# A minibinder at the surface of a RusA-like resolvase

The starting design was a 64-residue minibinder with three helices, and it could not be placed with confidence anywhere on its target, a RusA-like resolvase from Caudoviricetes. Nothing was measured in the laboratory: all structures and effects on binding were predicted by computation.

Target sequence: MSAAQVSFWAAGVPLPQGSKRIGRNRATGSPVLIDDNAALKSWREVVDHYARQAVKGRERLDEPCAVDLTFYMPRPAGHYRKDGVTLRASAPALWCAVKPDVDKLSRAVLDSLTSAGVWAEDSRAVILRASMQYAALPHEAGVAVLVSALGEGVAA

Starting binder sequence: QLDLDRPFSKDELDRFYAFIEKSPEYHERVNELFSGISAEDMRAAYEAYRRLFREFVLEFLAQQ

Modelled complex:
């Protein structure tokens, strides 16, 4: 009787759970709260889609879980030489130590796990391990997600 | 000539994502690749995904 697992990959530029801003309803002109960034909405939809596929036909986890997240972030253009392909010698080799913050990136994923029905509620996540690395190419960006039910011991 | 190691333009990315979104094979193979892995296998799964992604890029470009 192995511990239950949910795992998936979501391709796209990882974005942090964002702020809302006040916009206008086009039909009425009334103020409404809207997302500051349409790209965040698309990112959340991608994560939700793959999370739902990963749990399809399974009961949601209702026990303590460990969550492992590996974010592969796109490099900014400034990491490359003029050819747009060759990395500058000064570019970071592995770790993405710039904004957005890893905790805000994680929050967006955890919220999607809840809405997708991976677990009964996000308080089941008692261990969170998250890292931010650079993807080799921008179109290889995304997040690898692993949620493991904890048995008598800690996943290790 | 095809260069799989170059960054895609925004337009190329948009067309490519539309292509794989409509591909049940892509979704099935990606899900299979990450199914049942352990935390220590996550890096290896990502590297396998990069190879799979390359296969789909080649298929996409062949249909342009």

In each round, a script made one or more changes to the best design so far, called the template.

## Helices 2 and 3 and the loop between them

Round 1 made the change R43D in binder helix 3, and computed binding stayed about the same. Replacing a long, positive side chain with a short, negative one left the binder's placement as uncertain as before, so there were no reliable contacts to compare. The starting design remained the template.

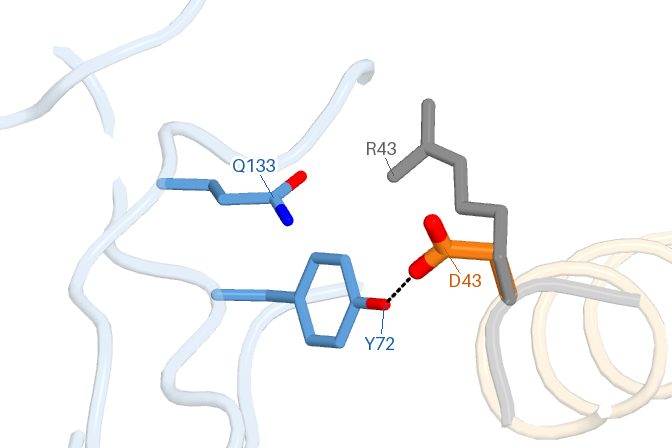
R43D with target Y72 and Q133, showing the old side chain in gray, the new one in orange and the target's residues in blue. Dashes in these pictures mark polar contacts in a single prediction; the text goes by what most predictions agree on, which may be fewer bonds.

Round 2 tried V30Y+Y49L, in helices 2 and 3 respectively, and gave a poorer predicted binder. One position gained an aromatic ring and a hydroxyl while the other lost them. Neither design had a dependable position on the target, and the loss could not be assigned to either change alone. Both were discarded.

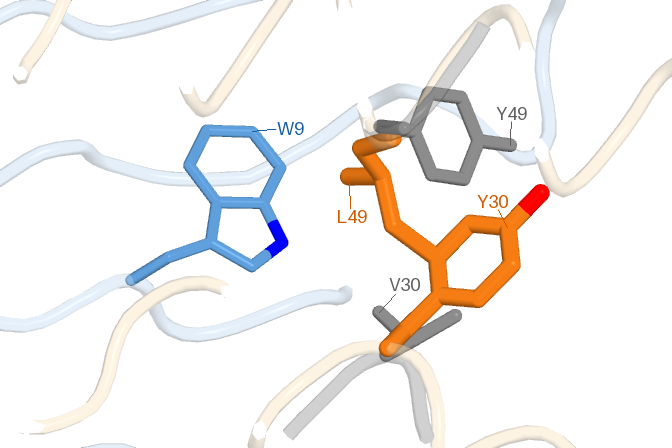
V30Y+Y49L with target W9, the old binder laid onto the new pose.

In round 3, F34L in helix 2 was predicted to boost binding. The binder now took up a well-defined position, with L34 forming a backbone hydrogen bond to target S7 and lying against the strand residues S7, F8 and W9. Leucine is hydrophobic like phenylalanine but smaller, which may have let the helix settle closer to this strand. The variant became the template.

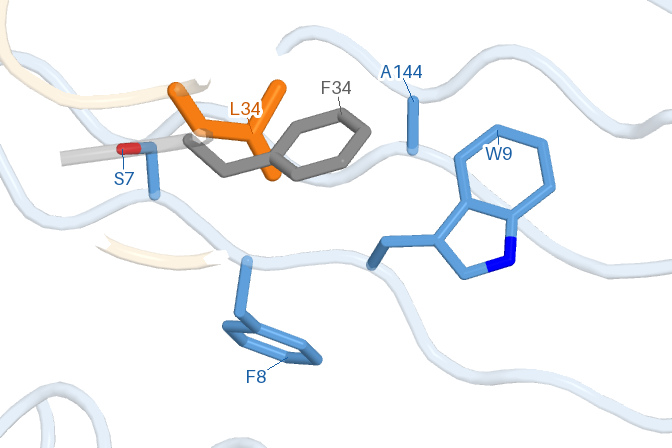
F34L with target S7, F8, W9 and A144.

Round 4 introduced I37V in the loop between helices 2 and 3, with little effect on predicted binding. Both isoleucine and valine made a backbone hydrogen bond to target Q5, an interaction that need not depend on isoleucine's extra carbon. The template kept I37.

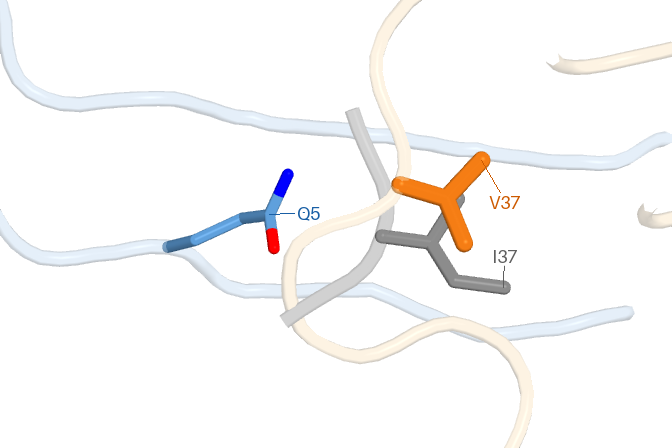
I37V with target Q5.

With R54G in helix 3, round 5 sent computed binding sharply down. Binder R54 had only grazed target L137 and E140, yet the glycine variant could no longer be placed reliably. Glycine may have destabilized the helix, and removing a positive charge near E140 may have added to the cost. R54 was retained.

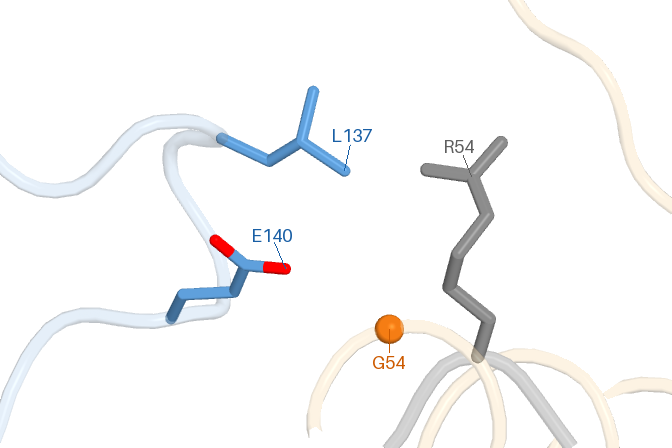
R54G with target L137 and E140.

Round 6 combined changes in helices 2 and 3, N31Q+A39P, and the result was predicted to bind more tightly. Binder N31 had brushed target Q53, whereas the longer Q31 lightly touched S7, F8 and A54. Binder P39 rested against target D68 as alanine had, and binder I37 gained packing against target L146. Glutamine's reach or proline's rigidity, which often suits the beginning of a helix, could have helped, but their effects were not separated. Both entered the template.

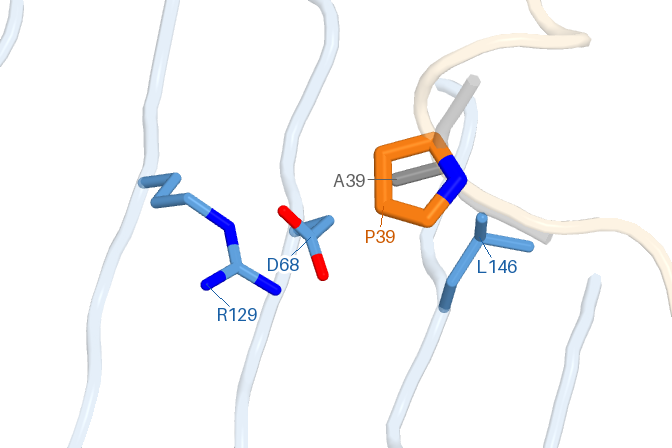
A39P with target D68, R129 and L146.

Round 7 repeated I37V on this template, and computed binding went up. The local contacts did not explain the gain, since valine lost the backbone hydrogen bond to target Q5 and only skimmed L146. Elsewhere, however, binder Y17 gained a hydrogen bond to the backbone of target H139, while target H49 gained a backbone hydrogen bond with binder E21 and a hydrogen bond with binder H27. The smaller loop residue may have let the helices seat differently. V37 was carried forward, although the same change had been neutral before N31Q+A39P.

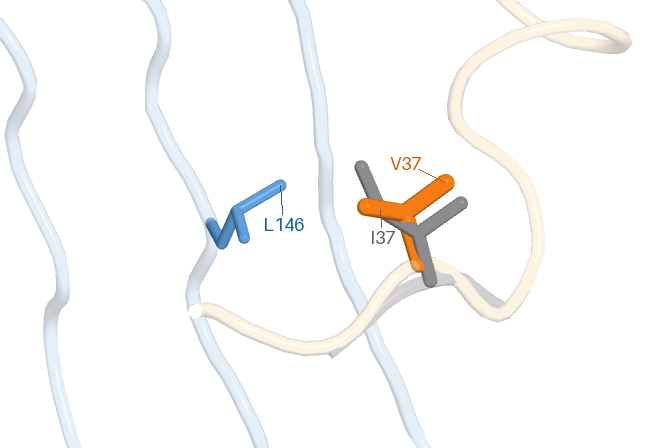
I37V with target L146.

## Side chains across the binding face

In round 8, M42F in helix 3 was predicted to diminish binding greatly. Binder M42 had lain against target L146, and phenylalanine contacted both A144 and L146, so no loss of contact accounted for the result. A flexible methionine can adapt to the surface of a strand, whereas a rigid ring may have been hard to accommodate there. The template was unchanged.

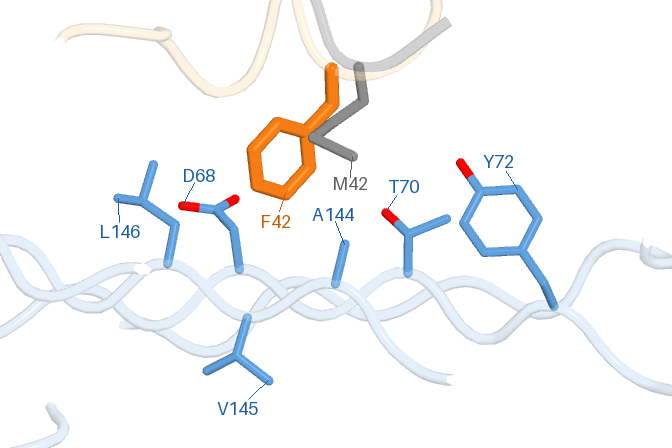
M42F with target D68, T70, Y72, A144, V145 and L146.

Round 9 tested R50M, also in helix 3, and produced a far poorer predicted binder. Binder R50 had packed against the target loop residues A136 and E140 and formed a salt bridge with E140. With methionine, the binder's position became uncertain. Methionine preserves much of arginine's nonpolar length but none of its charge, which suggested that the salt bridge mattered. R50 stayed.

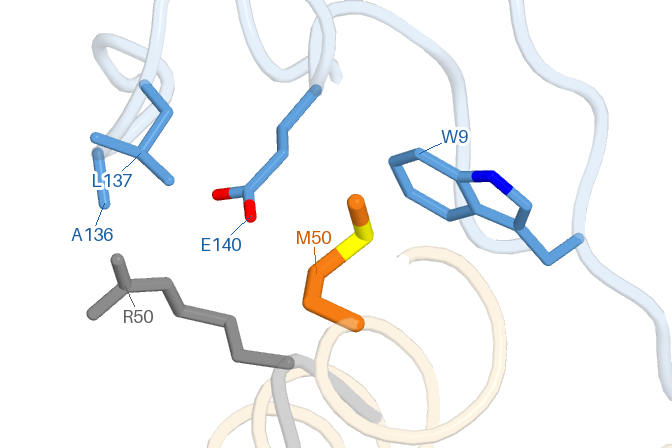
R50M with target W9, A136, L137 and E140.

The helix 2 variant of round 10, Q31I, was predicted to bind much more weakly. In the template, binder Q31 by then formed a hydrogen bond to the backbone of target S7 and rested on A54. Isoleucine's branched, nonpolar side chain cannot supply that bond, a plausible reason why the variant had no well-defined placement. It was set aside.

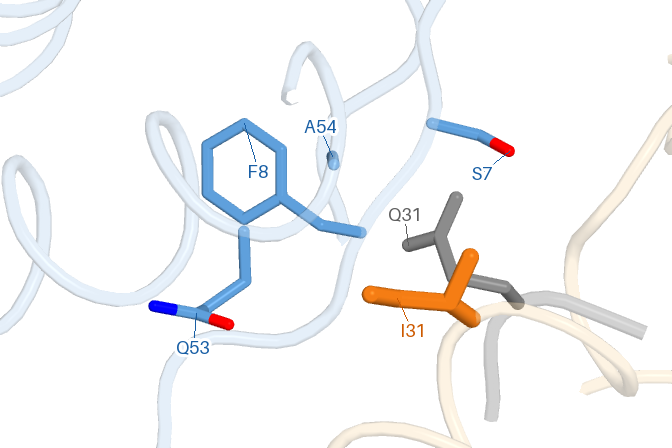
Q31I with target S7, F8, Q53 and A54.

Round 11 brought Y17L into helix 1, and computed binding fell steeply. Binder Y17 had covered target A11 and G12 while hydrogen bonding to the backbone of H139, but the leucine variant could not be positioned with confidence. Such small target residues leave room for a flat ring, and leucine offers neither that shape nor a hydroxyl, so it probably served neither role. The template kept its tyrosine.

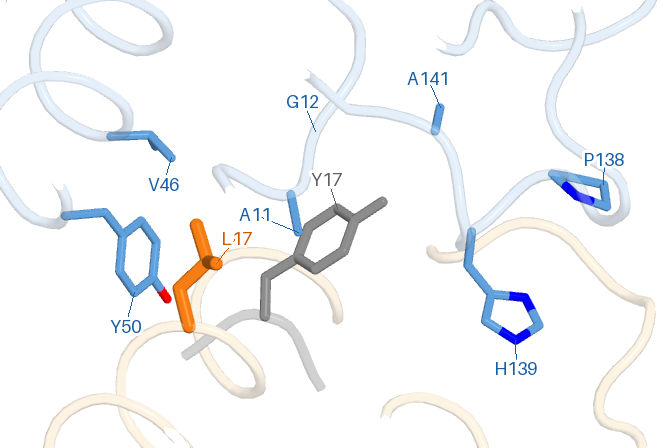
Y17L with target residues including A11, G12, Y50 and H139.

In round 12, I20G in the same helix was predicted to bind far worse. Binder I20 had made only glancing contact with target A11 and Y50, too little to explain why the glycine variant lacked a reliable pose. Isoleucine may have supported the binder's own fold, which glycine would loosen by removing the side chain and freeing the backbone. The change was dropped.

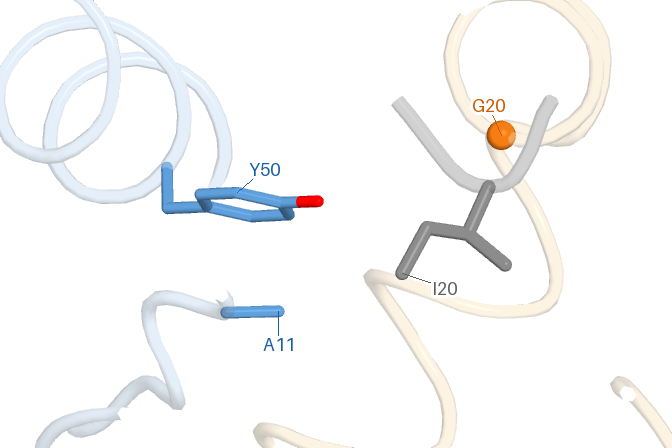
I20G with target A11 and Y50, the variant laid onto the earlier design's pose.

Y46I, made in helix 3 in round 13, was predicted to diminish binding severely. Binder Y46 had nestled against the aromatic target residues W9 and Y72 and hydrogen bonded to the backbone of A136. No dependable arrangement remained with isoleucine. Like binder Y17, this tyrosine appeared to combine broad ring packing with a polar anchor, which a shorter aliphatic residue could not reproduce. Y46 was kept.

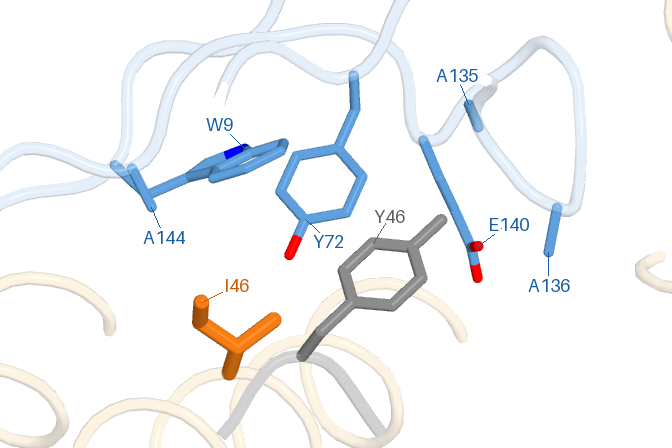
Y46I with target W9, Y72, A135, A136, E140 and A144.

Round 14 placed V30M in helix 2, and computed binding went down substantially. Valine had scarcely reached target W9, whereas methionine packed against it, and binder L34 recovered a W9 contact lost in round 7. Meanwhile, binder Y17 lost its hydrogen bond to the backbone of target H139. The longer side chain may have disturbed the seating of the helices, though these contacts did not settle the cause. V30 remained in the template.

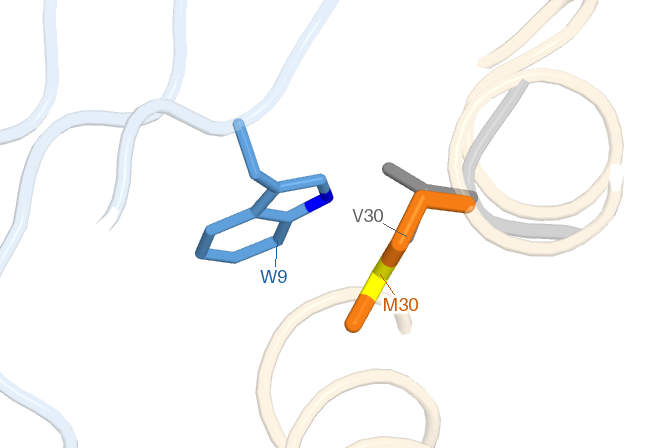
V30M with target W9.

Round 15 returned to helix 3 with R50H, which was predicted to bind much more weakly. The variant had no trustworthy placement in which to replace arginine's contacts with target A136 and E140. Histidine is polar, but shorter and mostly uncharged at neutral pH. Together with R50M, this pointed to a need for a positive charge that could reach E140, and arginine was again retained.

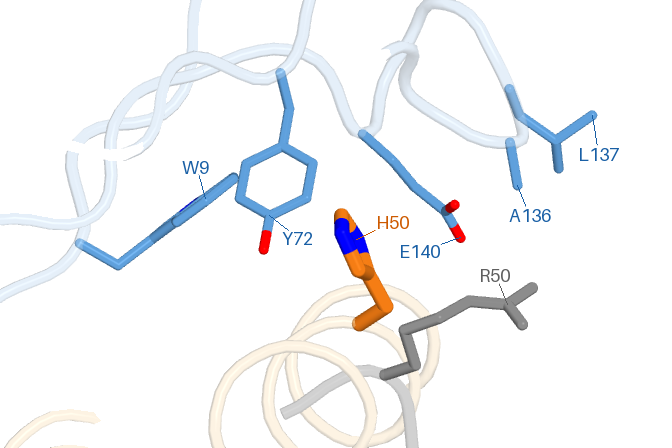
R50H with target W9, Y72, A136, L137 and E140.

In round 16, I20W in helix 1 yielded a much poorer predicted binder. Tryptophan made only slight contact with target Y50, and the binder shifted. Binder V30 and L34 gained packing against target W9, and binder Q31 a hydrogen bond to its backbone. In exchange, binder D5, L13 and Y17 lost their packing against target L137, H139 and A11, respectively. The bulky ring seemed to favor helix 2 contacts at the expense of helix 1. Given the glycine result, position 20 appeared to need an intermediate size, and I20 stayed.

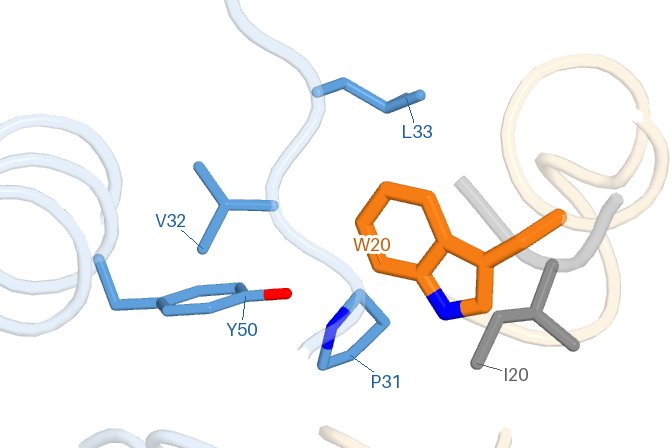
I20W with target P31, V32, L33 and Y50, the old binder laid onto the new pose.

## The target's H139 loop and Y50 helix

Round 17 made F53L in helix 3, and the variant was predicted to bind better. Leucine kept phenylalanine's contacts with target H139 and E140. Binder F16 now also packed against H139, and binder L34 against target W9, although binder Y17 lost its hydrogen bond to the H139 backbone. The smaller side chain may have let its neighbors close around the target loop. The result also suggested that the Y17 hydrogen bond was dispensable here, and unlikely to explain rounds 11 and 14 by itself. F53L joined the template.

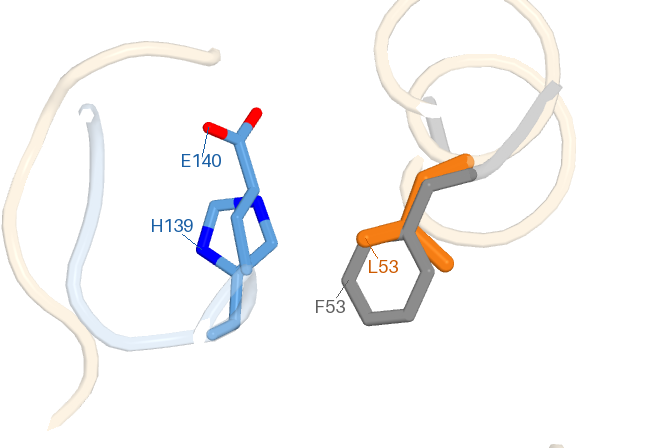
F53L with target H139 and E140.

L4W, in the binder's N-terminal loop, left computed binding essentially level in round 18. Leucine had lightly touched target L137 and H139. Tryptophan packed against L137, and binder P7 gained contact with target G84. Added contact from a potentially mobile segment apparently offered little net benefit, and the change was not adopted.

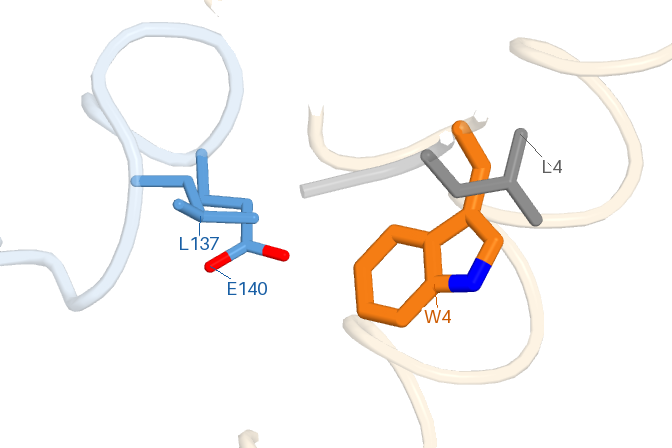
L4W with target L137 and E140.

Round 19 tried I20Y in helix 1, which was predicted to bind worse. Tyrosine grazed target A11 and Y50 as isoleucine had, but the binder moved. Binder P7 gained packing against target Y80, L137 and P138, while binder E21 and Y26 lost theirs against target H49 and Y50, respectively. Binder Q31 also lost its hydrogen bond to the backbone of target S7. The penalty was milder than with tryptophan, consistent with a smaller excess of bulk, and I20 was retained.

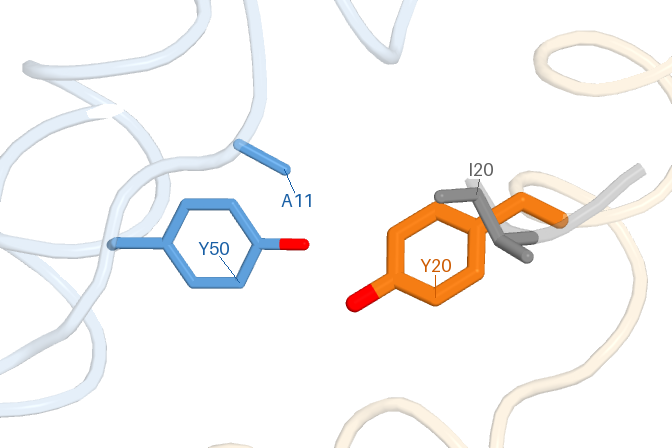
I20Y with target A11 and Y50, the old binder laid onto the new pose.

## The interface as a whole

The best design was the template from round 17, carrying N31Q+F34L+I37V+A39P+F53L. It was predicted to bind far better than the starting design, and its interface was modelled with confidence.

Final binder sequence: QLDLDRPFSKDELDRFYAFIEKSPEYHERVQELLSGVSPEDMRAAYEAYRRLLREFVLEFLAQQ

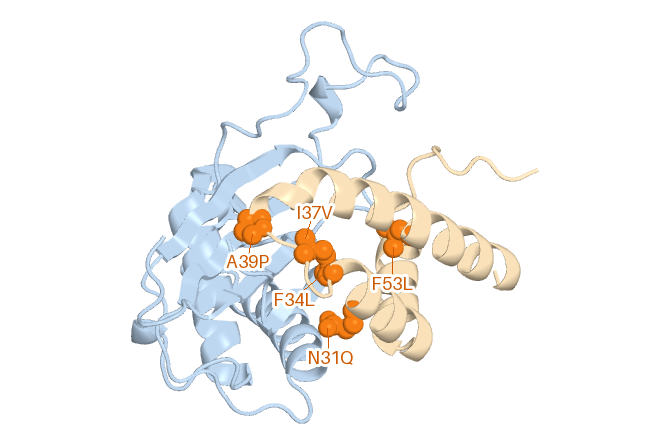
The whole final complex, with the target in pale blue, the binder in pale orange and the side chains that differ from the start as orange spheres.

Along the target's strands, the predictions favored closely fitted hydrophobic side chains supported by hydrogen bonds. Target S7 to W9 was best served by leucine at binder position 34 and by a glutamine at 31 that could reach the S7 backbone. Target W9 also met binder Y46 and Y49, each of which supplied both ring packing and a hydrogen bond to the interface, although Y49 was never changed alone. Near target L146, the favored binder residues were a flexible M42 and P39, the latter introduced only alongside Q31, with valine at 37 helping once that pair was present.

At the target's loops, the predictions favored binder Y17 over target A11 and G12, the long, positive binder R50 against target E140, and leucine at binder position 53, which joined binder F8, L13 and F16 around target H139. Binder E21, Y26 and H27 covered the target helix at H49 and Y50. The predictions argued against glycine at binder positions 20 and 54, aliphatic replacements at 17, 31 and 46, loss of charge at 50, and added bulk at 20, 30 or 42, even where a larger side chain made new contacts.